# Mutating an antibody against a Sphingomonas DUF4170 protein

The target, a DUF4170 domain-containing protein from Sphingomonas: MSKLHLVFGGRVTDPQGLDFEDLKAIDFVGVYPDFASAKDAWRSASQKSIDDAEMKYVVVHLHRLLEEQDL

The starting antibody Fv, numbered sequentially along each chain: VH: QVQLVQSGGEVKKPGASVKVSCKASGYSSTRYYISWVRQAPGQGLEWMGWILFSRGDTNYEQKFQGRVTMTTDTSTGTAYMELRSLTSDDTAVYYCARALNAGSAAGGGSYMDVWGQGTTVTVSS VL: DIQLTQSPDSLAVSLGERATINCKSSQSLVEDYVADNLLAWYQQKPGQPPKLLIYWGDLRDSGVPDRFSGSGSGTDFTLTISSLQAEDVAVYYCQQAYNSPVTFGGGTKVDIK

Structure prediction before any mutation:
């Protein structure tokens, strides 16, 4: 089963949190089939903004939403 | 090339204050932190706090809360750290450093890639 | 506060031999939404400010020789100098970048045997 990961980011209002300033300006980096490719994408995006404390990128483990629930 | 140049060393008496300057050059943006880190003679590194250069938002280590003030002057590209009520335990080299965004989600975590040359503060009675 | 414990406190290594420095964190340095370990390594030579070597656990800063490598994950991290050179005599510090307050390990002094 694929282990889908989503990478996205944007400007936050507080460097100590994840409250995005403008939800219409989110940088959707991509969806990736494994953690290794998502990590590479996260690193690339984060590196481009490494000197900007107000930019944040995150990895979301989408595959966890597809996990079988207890019945 | 980014450089951080600090003010010269100072000798202070107990109870005095010291204000160390840190001038940044080679930067095109003010959207970075400046961290202040000190090192007592023969000791390790001790983080004091950071300031977000663009907005002046600060985060102080609890040990220094109430007696440290960090400020910036964006027109000169200079950061300042003032430490009040000095004791002999404050004798140290004080560094400023550019703090890169570490990419932490919930914290203001950072790495320090460019360091000033250090400012020696000696507190003696 | 996240505590970092370095070991050993000092080591002596023959020129050209491998030096290994360990750093243990009191908690994991991986966040759920972050792809990397939030740990850095610094080198400090006498009379000089610290110099960044490694960030994100294993990524060398620009201009750092490839004999320096970082490894480990979660709570246990290692800095390796694969072939010690004379100019590598220094104190080495790990630093967590997970949250504030920023904290450092106690340092590891590396000397030539």
């Amino acid at each position: 089963m694929s282990k889908l990961h989503l990478v996205f980011g944007g400007r936050v209002t507080d460097p100590q949190g994840l409250d995005f300033e403008d939800l219409k300006a989110i940088d959707f980096v991509g969806v990736y089939p494994d953690f290794a490719s998502a990590k590479d994408a996260w690193r690339s995006a984060s590196q481009k903004s490494i000197d900007d404390a107000e930019m944040k990128y995150v990895v979301v483990h989408l595959h966890r939403l597809l996990e079988e629930q207890d019945l | 090339q980014v450089q951080l140049v600090q003010s010269g060393g100072e000798v202070k008496k107990p109870g005095a204050s010291v204000k160390v300057s840190c001038k940044a050059s080679g930067y095109s943006s003010t959207r970075y932190y400046i961290s202040w880190v000190r090192q007592a003679p023969g000791q390790g590194l001790e983080w004091m706090g950071w300031i977000l250069f663009s907005r002046g938002d600060t985060n102080y280590e609890q040990k220094f809360q109430g007696r440290v003030t960090m400020t910036t002057d964006t027109s000169t590209g200079t950061a300042y750290m003032e430490l009040r009520s000095l004791t002999s335990d404050d004798t140290a080299v004080y560094y400023c450093a550019r703090a890169l965004n570490a990419g932490s989600a919930a914290g203001g975590g950072s790495y320090m890639d460019v360091w000033g040359q250090g400012t020696t503060v000696t507190v003696s009675s | 506060d996240i505590q970092l414990t370095q070991s050993p406190d000092s080591l002596a290594v023959s020129l050209g031999e491998r030096a290994t420095i360990n750093c243990k964190s009191s908690q994991s340095l991986v966040e759920d939404y972050v792809a990397d370990n939030l740990l850095a390594w610094y080198q400090q030579k006498p009379g000089q400010p610290p110099k960044l070597l490694i960030y994100w656990g294993d990524l060398r800063d620009s201009g750092v020789p490839d004999r320096f490598s970082g490894s480990g994950s979660g709570t246990d991290f290692t800095l390796t100098i694969s072939s010690l050179q004379a100019e590598d005599v220094a104190v080495y510090y790990c630093q967590q970048a997970y949250n504030s307050p920023v904290t450092f390990g106690g340092g590891t002094k590396v000397d030539i045997k």

The site had two sides. The light chain lay against a target helix bearing K39, W42, R43 and Q47. The heavy chain covered two target loops, one around P15 to L18 and one running from I50 to E54. Both chains reached the target strand from M55 to V59.

All structures and outcomes here were computed, not measured, with each mutation's effect inferred from how a model judged the interface. Every round was built on, and compared with, the best design so far, called the parent.

## Round 1: Light-chain Y98L

Light-chain Y98L, in CDR-L3, made no real difference to the prediction. Neither tyrosine nor leucine held a steady contact with the target. Heavy-chain Y111 picked up packing against target I50, but the parent stayed as it was.

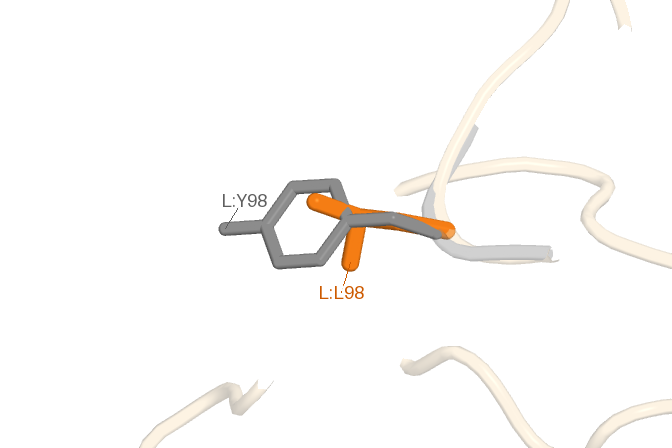
Light-chain Y98L has no target residue near enough to draw; close-ups show the old side chain in gray, the new in orange and target residues in blue. Each close-up shows one of several predicted models, with close polar atoms joined by dashes; a bond that most other predictions lack is treated as absent in the text.

## Round 2: Heavy-chain A106L

The CDR-H3 mutation heavy-chain A106L came out level with the parent in the prediction. Alanine had only grazed target Q16, G17 and K56, whereas leucine reached target L18. The pairing of two leucines looked sensible, yet it brought no clear benefit and was not kept.

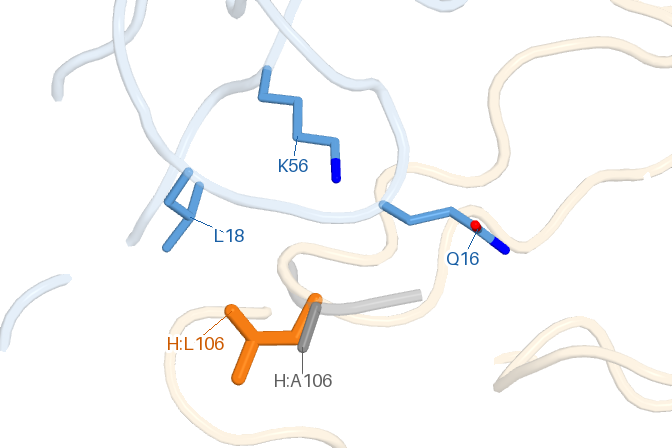
Heavy-chain A106L with target Q16, L18 and K56.

## Round 3: Heavy-chain S54K

Heavy-chain S54K, in CDR-H2, left expected affinity about the same. Serine had brushed target E54, so a lysine might have formed a salt bridge, but it found no lasting partner. Nearby, heavy-chain L52 gained packing on target P15. The parent stood.

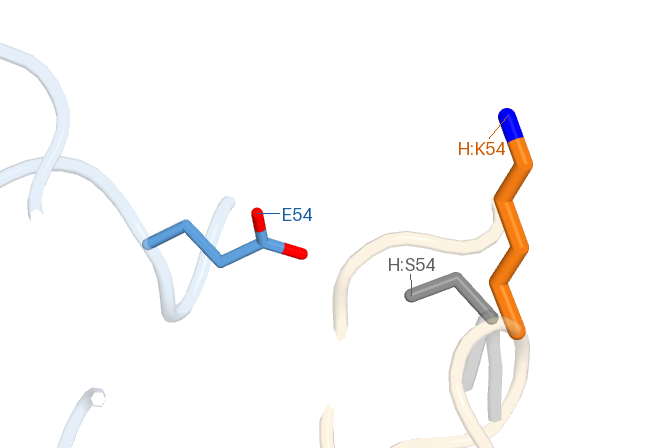
Heavy-chain S54K with target E54.

## Round 4: Light-chain Y33I

The prediction hardly moved with light-chain Y33I, in CDR-L1, and the mutation was dropped. Like tyrosine, isoleucine rested against target V58 and made a backbone-to-backbone hydrogen bond with target V59, so neither contact required an aromatic ring. Light-chain D32 also gained a salt bridge to target R64.

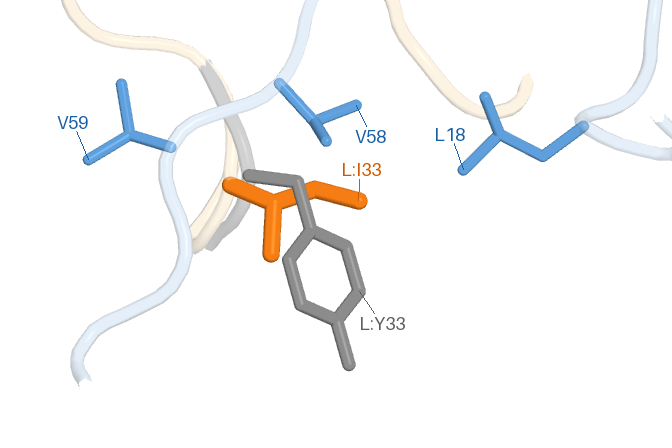
Light-chain Y33I with target L18, V58 and V59.

## Round 5: Heavy-chain R55K and A106I

Together, heavy-chain R55K and A106I tied with the parent in the prediction. In CDR-H2, lysine preserved arginine's salt bridge to target E54 but lost its hydrogen bond to the backbone of target T13. In CDR-H3, isoleucine met target L18, as leucine had. Neither mutation was adopted from this round.

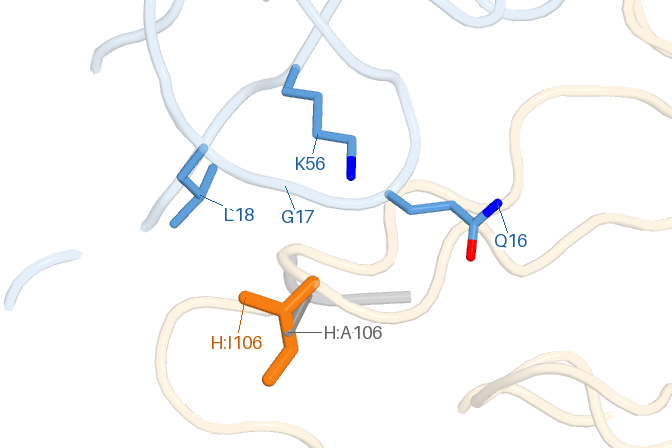
Heavy-chain A106I with target Q16, G17, L18 and K56.

## Round 6: Heavy-chain Y33L

Heavy-chain Y33L, in CDR-H1, came out ahead in the prediction and became the new parent. Tyrosine had packed against target P15 and A53, while leucine kept only A53.

Its neighbors made up the difference. Heavy-chain W50 now lay against target P15, heavy-chain N59 against target Q16, and light-chain W56 against target I50, although heavy-chain R31 lost its salt bridge to target E54. The smaller side chain may have let the surrounding surface settle closer.

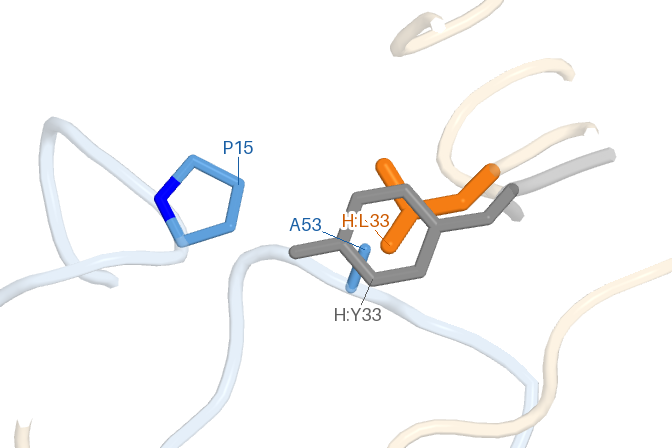
Heavy-chain Y33L with target P15 and A53.

## Round 7: Light-chain D58T

With light-chain D58T, in CDR-L2, expected affinity held steady and the parent was retained. Aspartate's salt bridge to target R43 gave way to a glancing contact, and light-chain W56 left target I50. Meanwhile, light-chain L59 packed against target R43 and heavy-chain S54 hydrogen-bonded to target E54. The bridge seemed dispensable, perhaps because light-chain D36 also paired with that arginine.

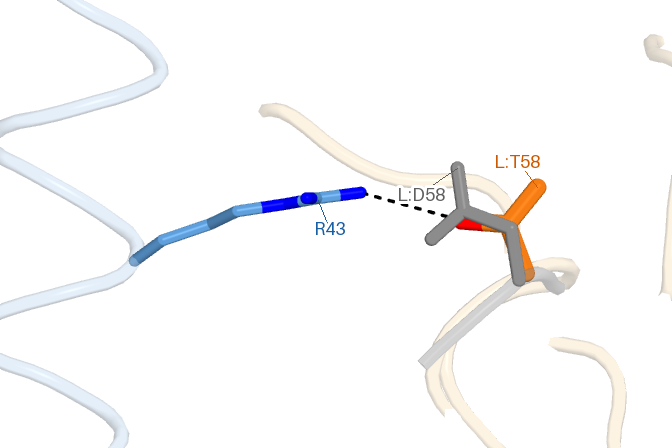
Light-chain D58T with target R43.

## Round 8: Heavy-chain L100V

Heavy-chain L100V, in CDR-H3, was expected to reduce affinity and was discarded. Leucine had spanned target I50 and D51, but the shorter valine reached only I50. Packing was also lost between heavy-chain N101 and target A53, and between light-chain W56 and target I50. Leucine's extra reach probably helped seat this whole target loop.

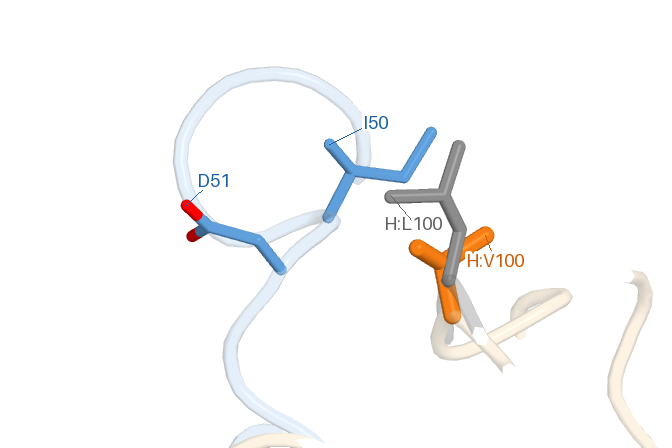
Heavy-chain L100V with target I50 and D51.

## Round 9: Light-chain S100P

Light-chain S100P, in CDR-L3, had little predicted effect. Serine had been at the fringe of target Q16, and proline made no consistent contact. The position apparently tolerated a more rigid backbone, but the parent kept its serine.

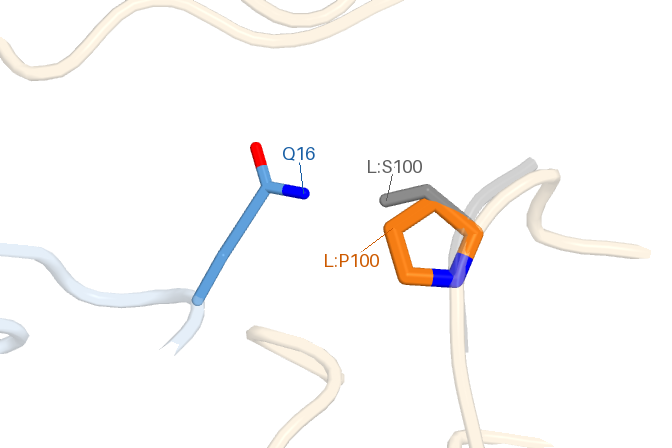
Light-chain S100P with target Q16.

## Round 10: Heavy-chain R31M

The CDR-H1 mutation heavy-chain R31M fell behind in the prediction and was not kept. Arginine had packed against target R11 and D52, despite sharing R11's positive charge. Methionine lay against target D52 and E54 instead, preserving a backbone hydrogen bond to target A53.

Removing an apparent charge clash therefore did not help. Arginines can stack on one another, and acidic target residues nearby may have favored a positive side chain.

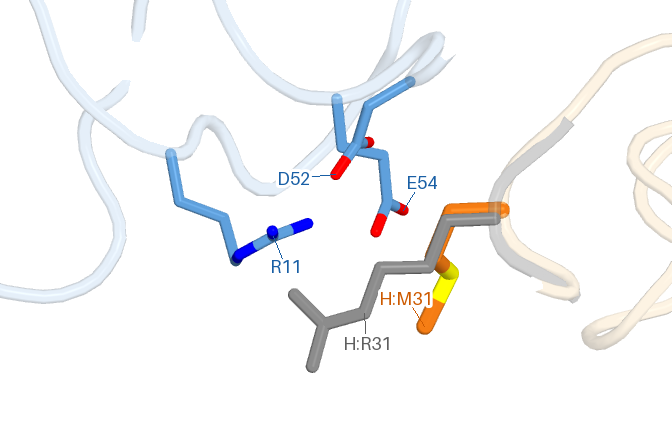
Heavy-chain R31M with target R11, D52 and E54.

## Round 11: Heavy-chain R31P and light-chain D58Y

Combining heavy-chain R31P with light-chain D58Y was expected to reduce affinity, so both were dropped. Proline made the same contacts as methionine had, again missing target R11. Tyrosine replaced the salt bridge to target R43 with a hydrogen bond. Earlier rounds made the loss of heavy-chain R31 the likelier cause, but neither mutation was tested alone.

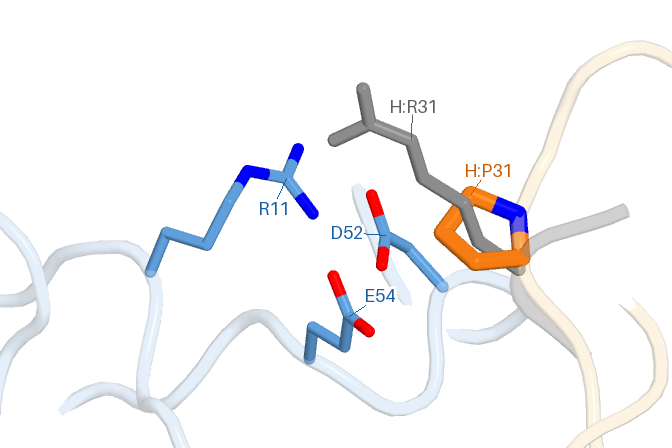
Heavy-chain R31P with target R11, D52 and E54.

## Round 12: Heavy-chain A106W

Heavy-chain A106W finished even in the prediction, leaving the parent in place. Tryptophan packed against target L18, while heavy-chain N59 lost its packing on target Q16 and light-chain W56 its packing on target I50. Leucine, isoleucine and tryptophan had all reached L18 from this position without a clear gain.

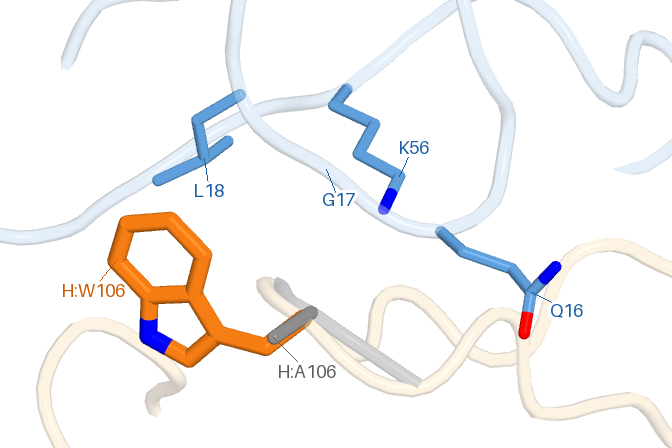
Heavy-chain A106W with target Q16, G17, L18 and K56.

## Round 13: Heavy-chain R55K and A105F

Heavy-chain R55K and A105F together were expected to enhance affinity, and both entered the parent. Lysine again gave up the bond to target T13, but it packed along target E54 while keeping the salt bridge. In CDR-H3, alanine's backbone hydrogen bond to target K56 gave way to phenylalanine packing on target L18. Heavy-chain N101 gained a hydrogen bond to target K56, and heavy-chain L100 lost its packing on target D51.

Since R55K had been part of a neutral pair earlier, the new aromatic contact was a plausible source of the gain, though this round could not separate the two.

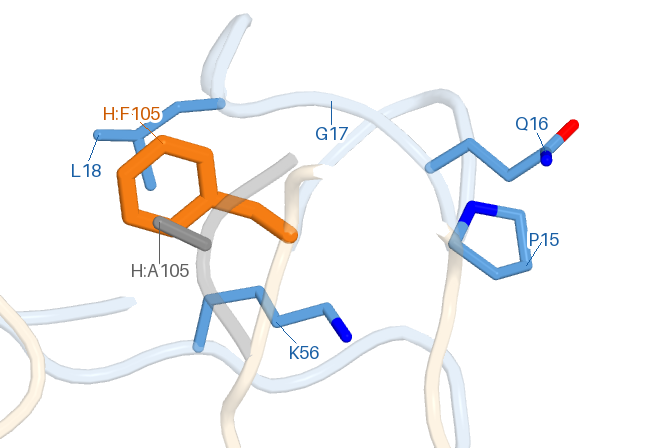
Heavy-chain A105F with target P15, Q16, G17, L18 and K56.

## Round 14: Heavy-chain G107A and light-chain D36H

The pair heavy-chain G107A and light-chain D36H came out far behind in the prediction and was rejected. In CDR-L1, aspartate had formed salt bridges with target K39 and R43 and packed against target W42, whereas histidine held no steady contact. In CDR-H3, alanine lost glycine's slight touch on target Q16. The modelled pose shifted, and heavy-chain R98 paired with target D51.

Losing an acid between two positive residues could explain the drop, but replacing glycine might also have strained CDR-H3.

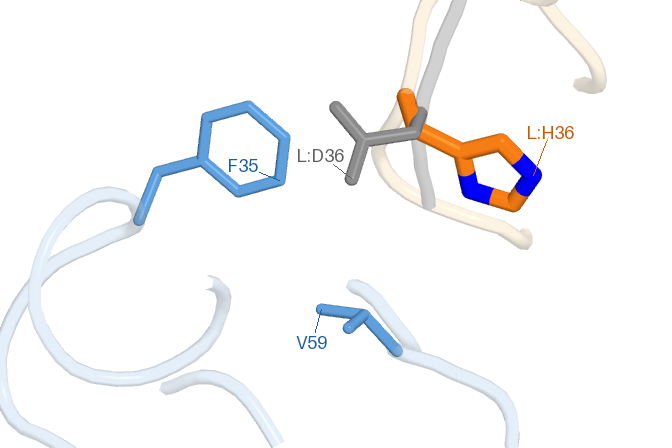
Light-chain D36H with target F35 and V59, the old binder overlaid on the new pose.

## Round 15: Heavy-chain R31I

Heavy-chain R31I was expected to reduce affinity sharply, and the parent kept its arginine. Isoleucine retained neither the packing on target R11 and D52 nor the backbone bond to target A53. Heavy-chain N101 also lost its hydrogen bond to target K56. Every design with a nonpolar residue here had fallen behind, suggesting a need for arginine's reach or charge, though the contacts did not reveal why isoleucine dislodged so much.

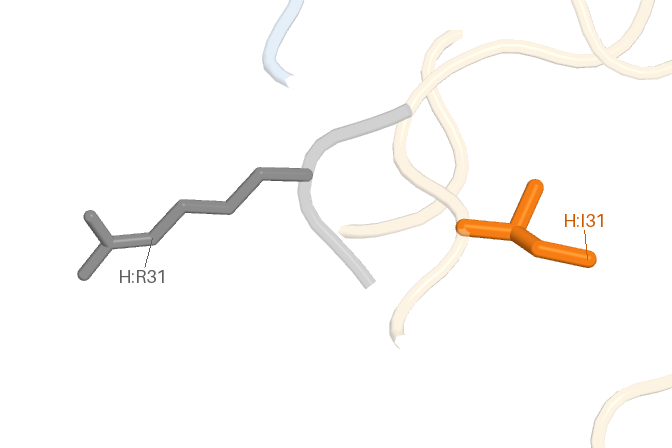
Heavy-chain R31I, with the old binder overlaid on the new pose and no target residue near enough to draw.

## Round 16: Heavy-chain S54N

Predicted affinity was essentially unchanged by heavy-chain S54N, which was set aside. Serine had no stable contact in this parent, while asparagine hydrogen-bonded to target E54. That glutamate already had a partner in heavy-chain K55, so another polar contact may have added little.

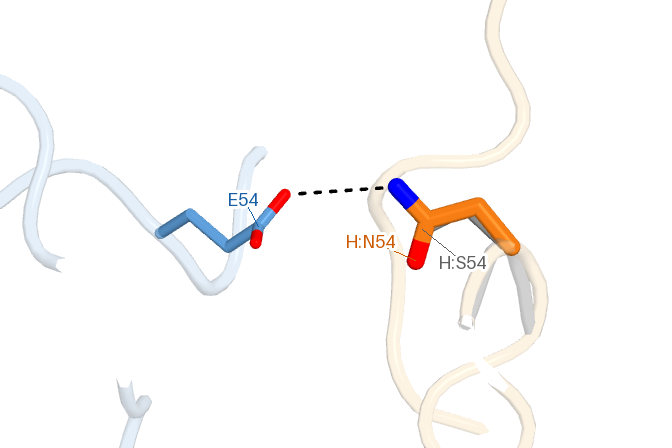
Heavy-chain S54N with target E54.

## Round 17: Light-chain Y33G

Light-chain Y33G moved ahead in the prediction and was carried forward. Glycine gave up tyrosine's packing on target V58 but preserved the backbone hydrogen bond to target V59. Heavy-chain F105 gained a backbone bond to target G17 and packing on target Y57, while heavy-chain N101 lost its bond to target K56.

Removing the side chain may have made room for F105 to settle against the strand. The neutral isoleucine, tried before F105 was present, had still occupied the space by target V58.

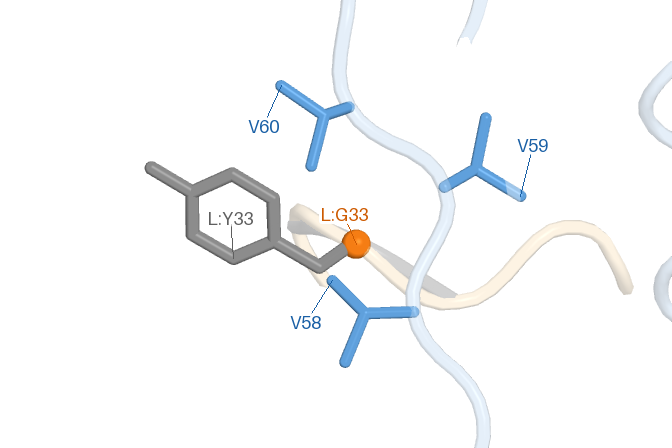
Light-chain Y33G with target V58, V59 and V60.

## Round 18: Heavy-chain A106L and light-chain L59A

Heavy-chain A106L with light-chain L59A matched the parent in the prediction, and neither was kept. This time the new leucine only grazed target Q16, as alanine had. In CDR-L2, shortening leucine to alanine removed most of its contact with target R43. Heavy-chain N59 also lost its hydrogen bond to target Q16, with no evident net cost.

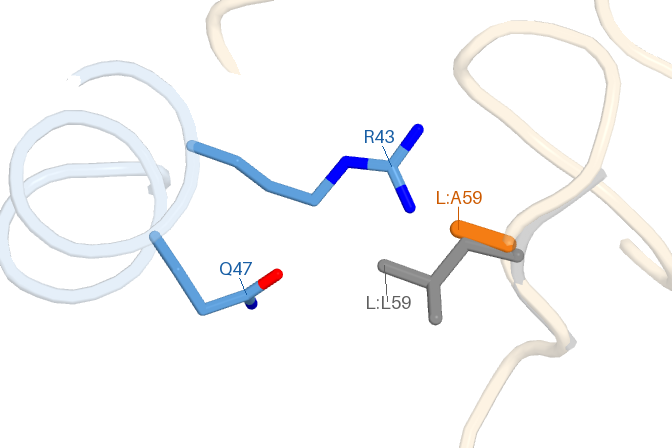
Light-chain L59A with target R43 and Q47.

## The final design

The best design came from round 17 and carried heavy-chain Y33L, R55K and A105F with light-chain Y33G. It came out far ahead of the start in the prediction, with a confidently modelled interface.

Its sequence: VH: QVQLVQSGGEVKKPGASVKVSCKASGYSSTRYLISWVRQAPGQGLEWMGWILFSKGDTNYEQKFQGRVTMTTDTSTGTAYMELRSLTSDDTAVYYCARALNAGSFAGGGSYMDVWGQGTTVTVSS VL: DIQLTQSPDSLAVSLGERATINCKSSQSLVEDGVADNLLAWYQQKPGQPPKLLIYWGDLRDSGVPDRFSGSGSGTDFTLTISSLQAEDVAVYYCQQAYNSPVTFGGGTKVDIK

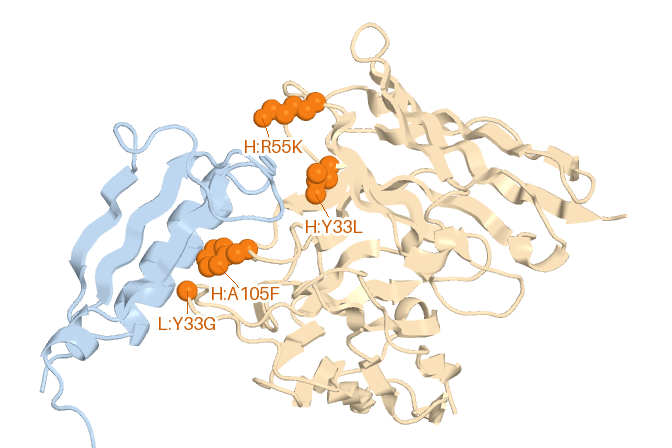
The final complex, with the target in pale blue, the binder in pale orange and side chains that differ from the start as orange spheres.

## What this target wants

Along the target's I50 to E54 loop, the predictions favored arginine at heavy-chain 31, leucine over valine at heavy-chain 100, and leucine over tyrosine at heavy-chain 33. Heavy-chain N101 hydrogen-bonded to the target backbone here, and either positive residue at heavy-chain 55 paired with target E54.

Near target L18 and the strand, they favored phenylalanine at heavy-chain 105, introduced alongside heavy-chain K55, and glycine at light-chain 33. In the final model, the ring lay against target L18, K56, Y57 and V58, while the glycine's backbone bonded to target V59.

On the helix, the modelled interface relied on an acid at light-chain 36 facing target K39 and R43, though it was never mutated alone. Light-chain V34, A35, Y55 and W56 supplied untested packing and hydrogen bonding around target W42, Q47 and I50.

The predictions argued against nonpolar replacements for heavy-chain R31, shortening heavy-chain L100, and changing light-chain D36 and heavy-chain G107 together. Extra contacts from heavy-chain 54 or 106 bought little, whereas trimming each chain's Y33 appeared to let its neighbors fit better.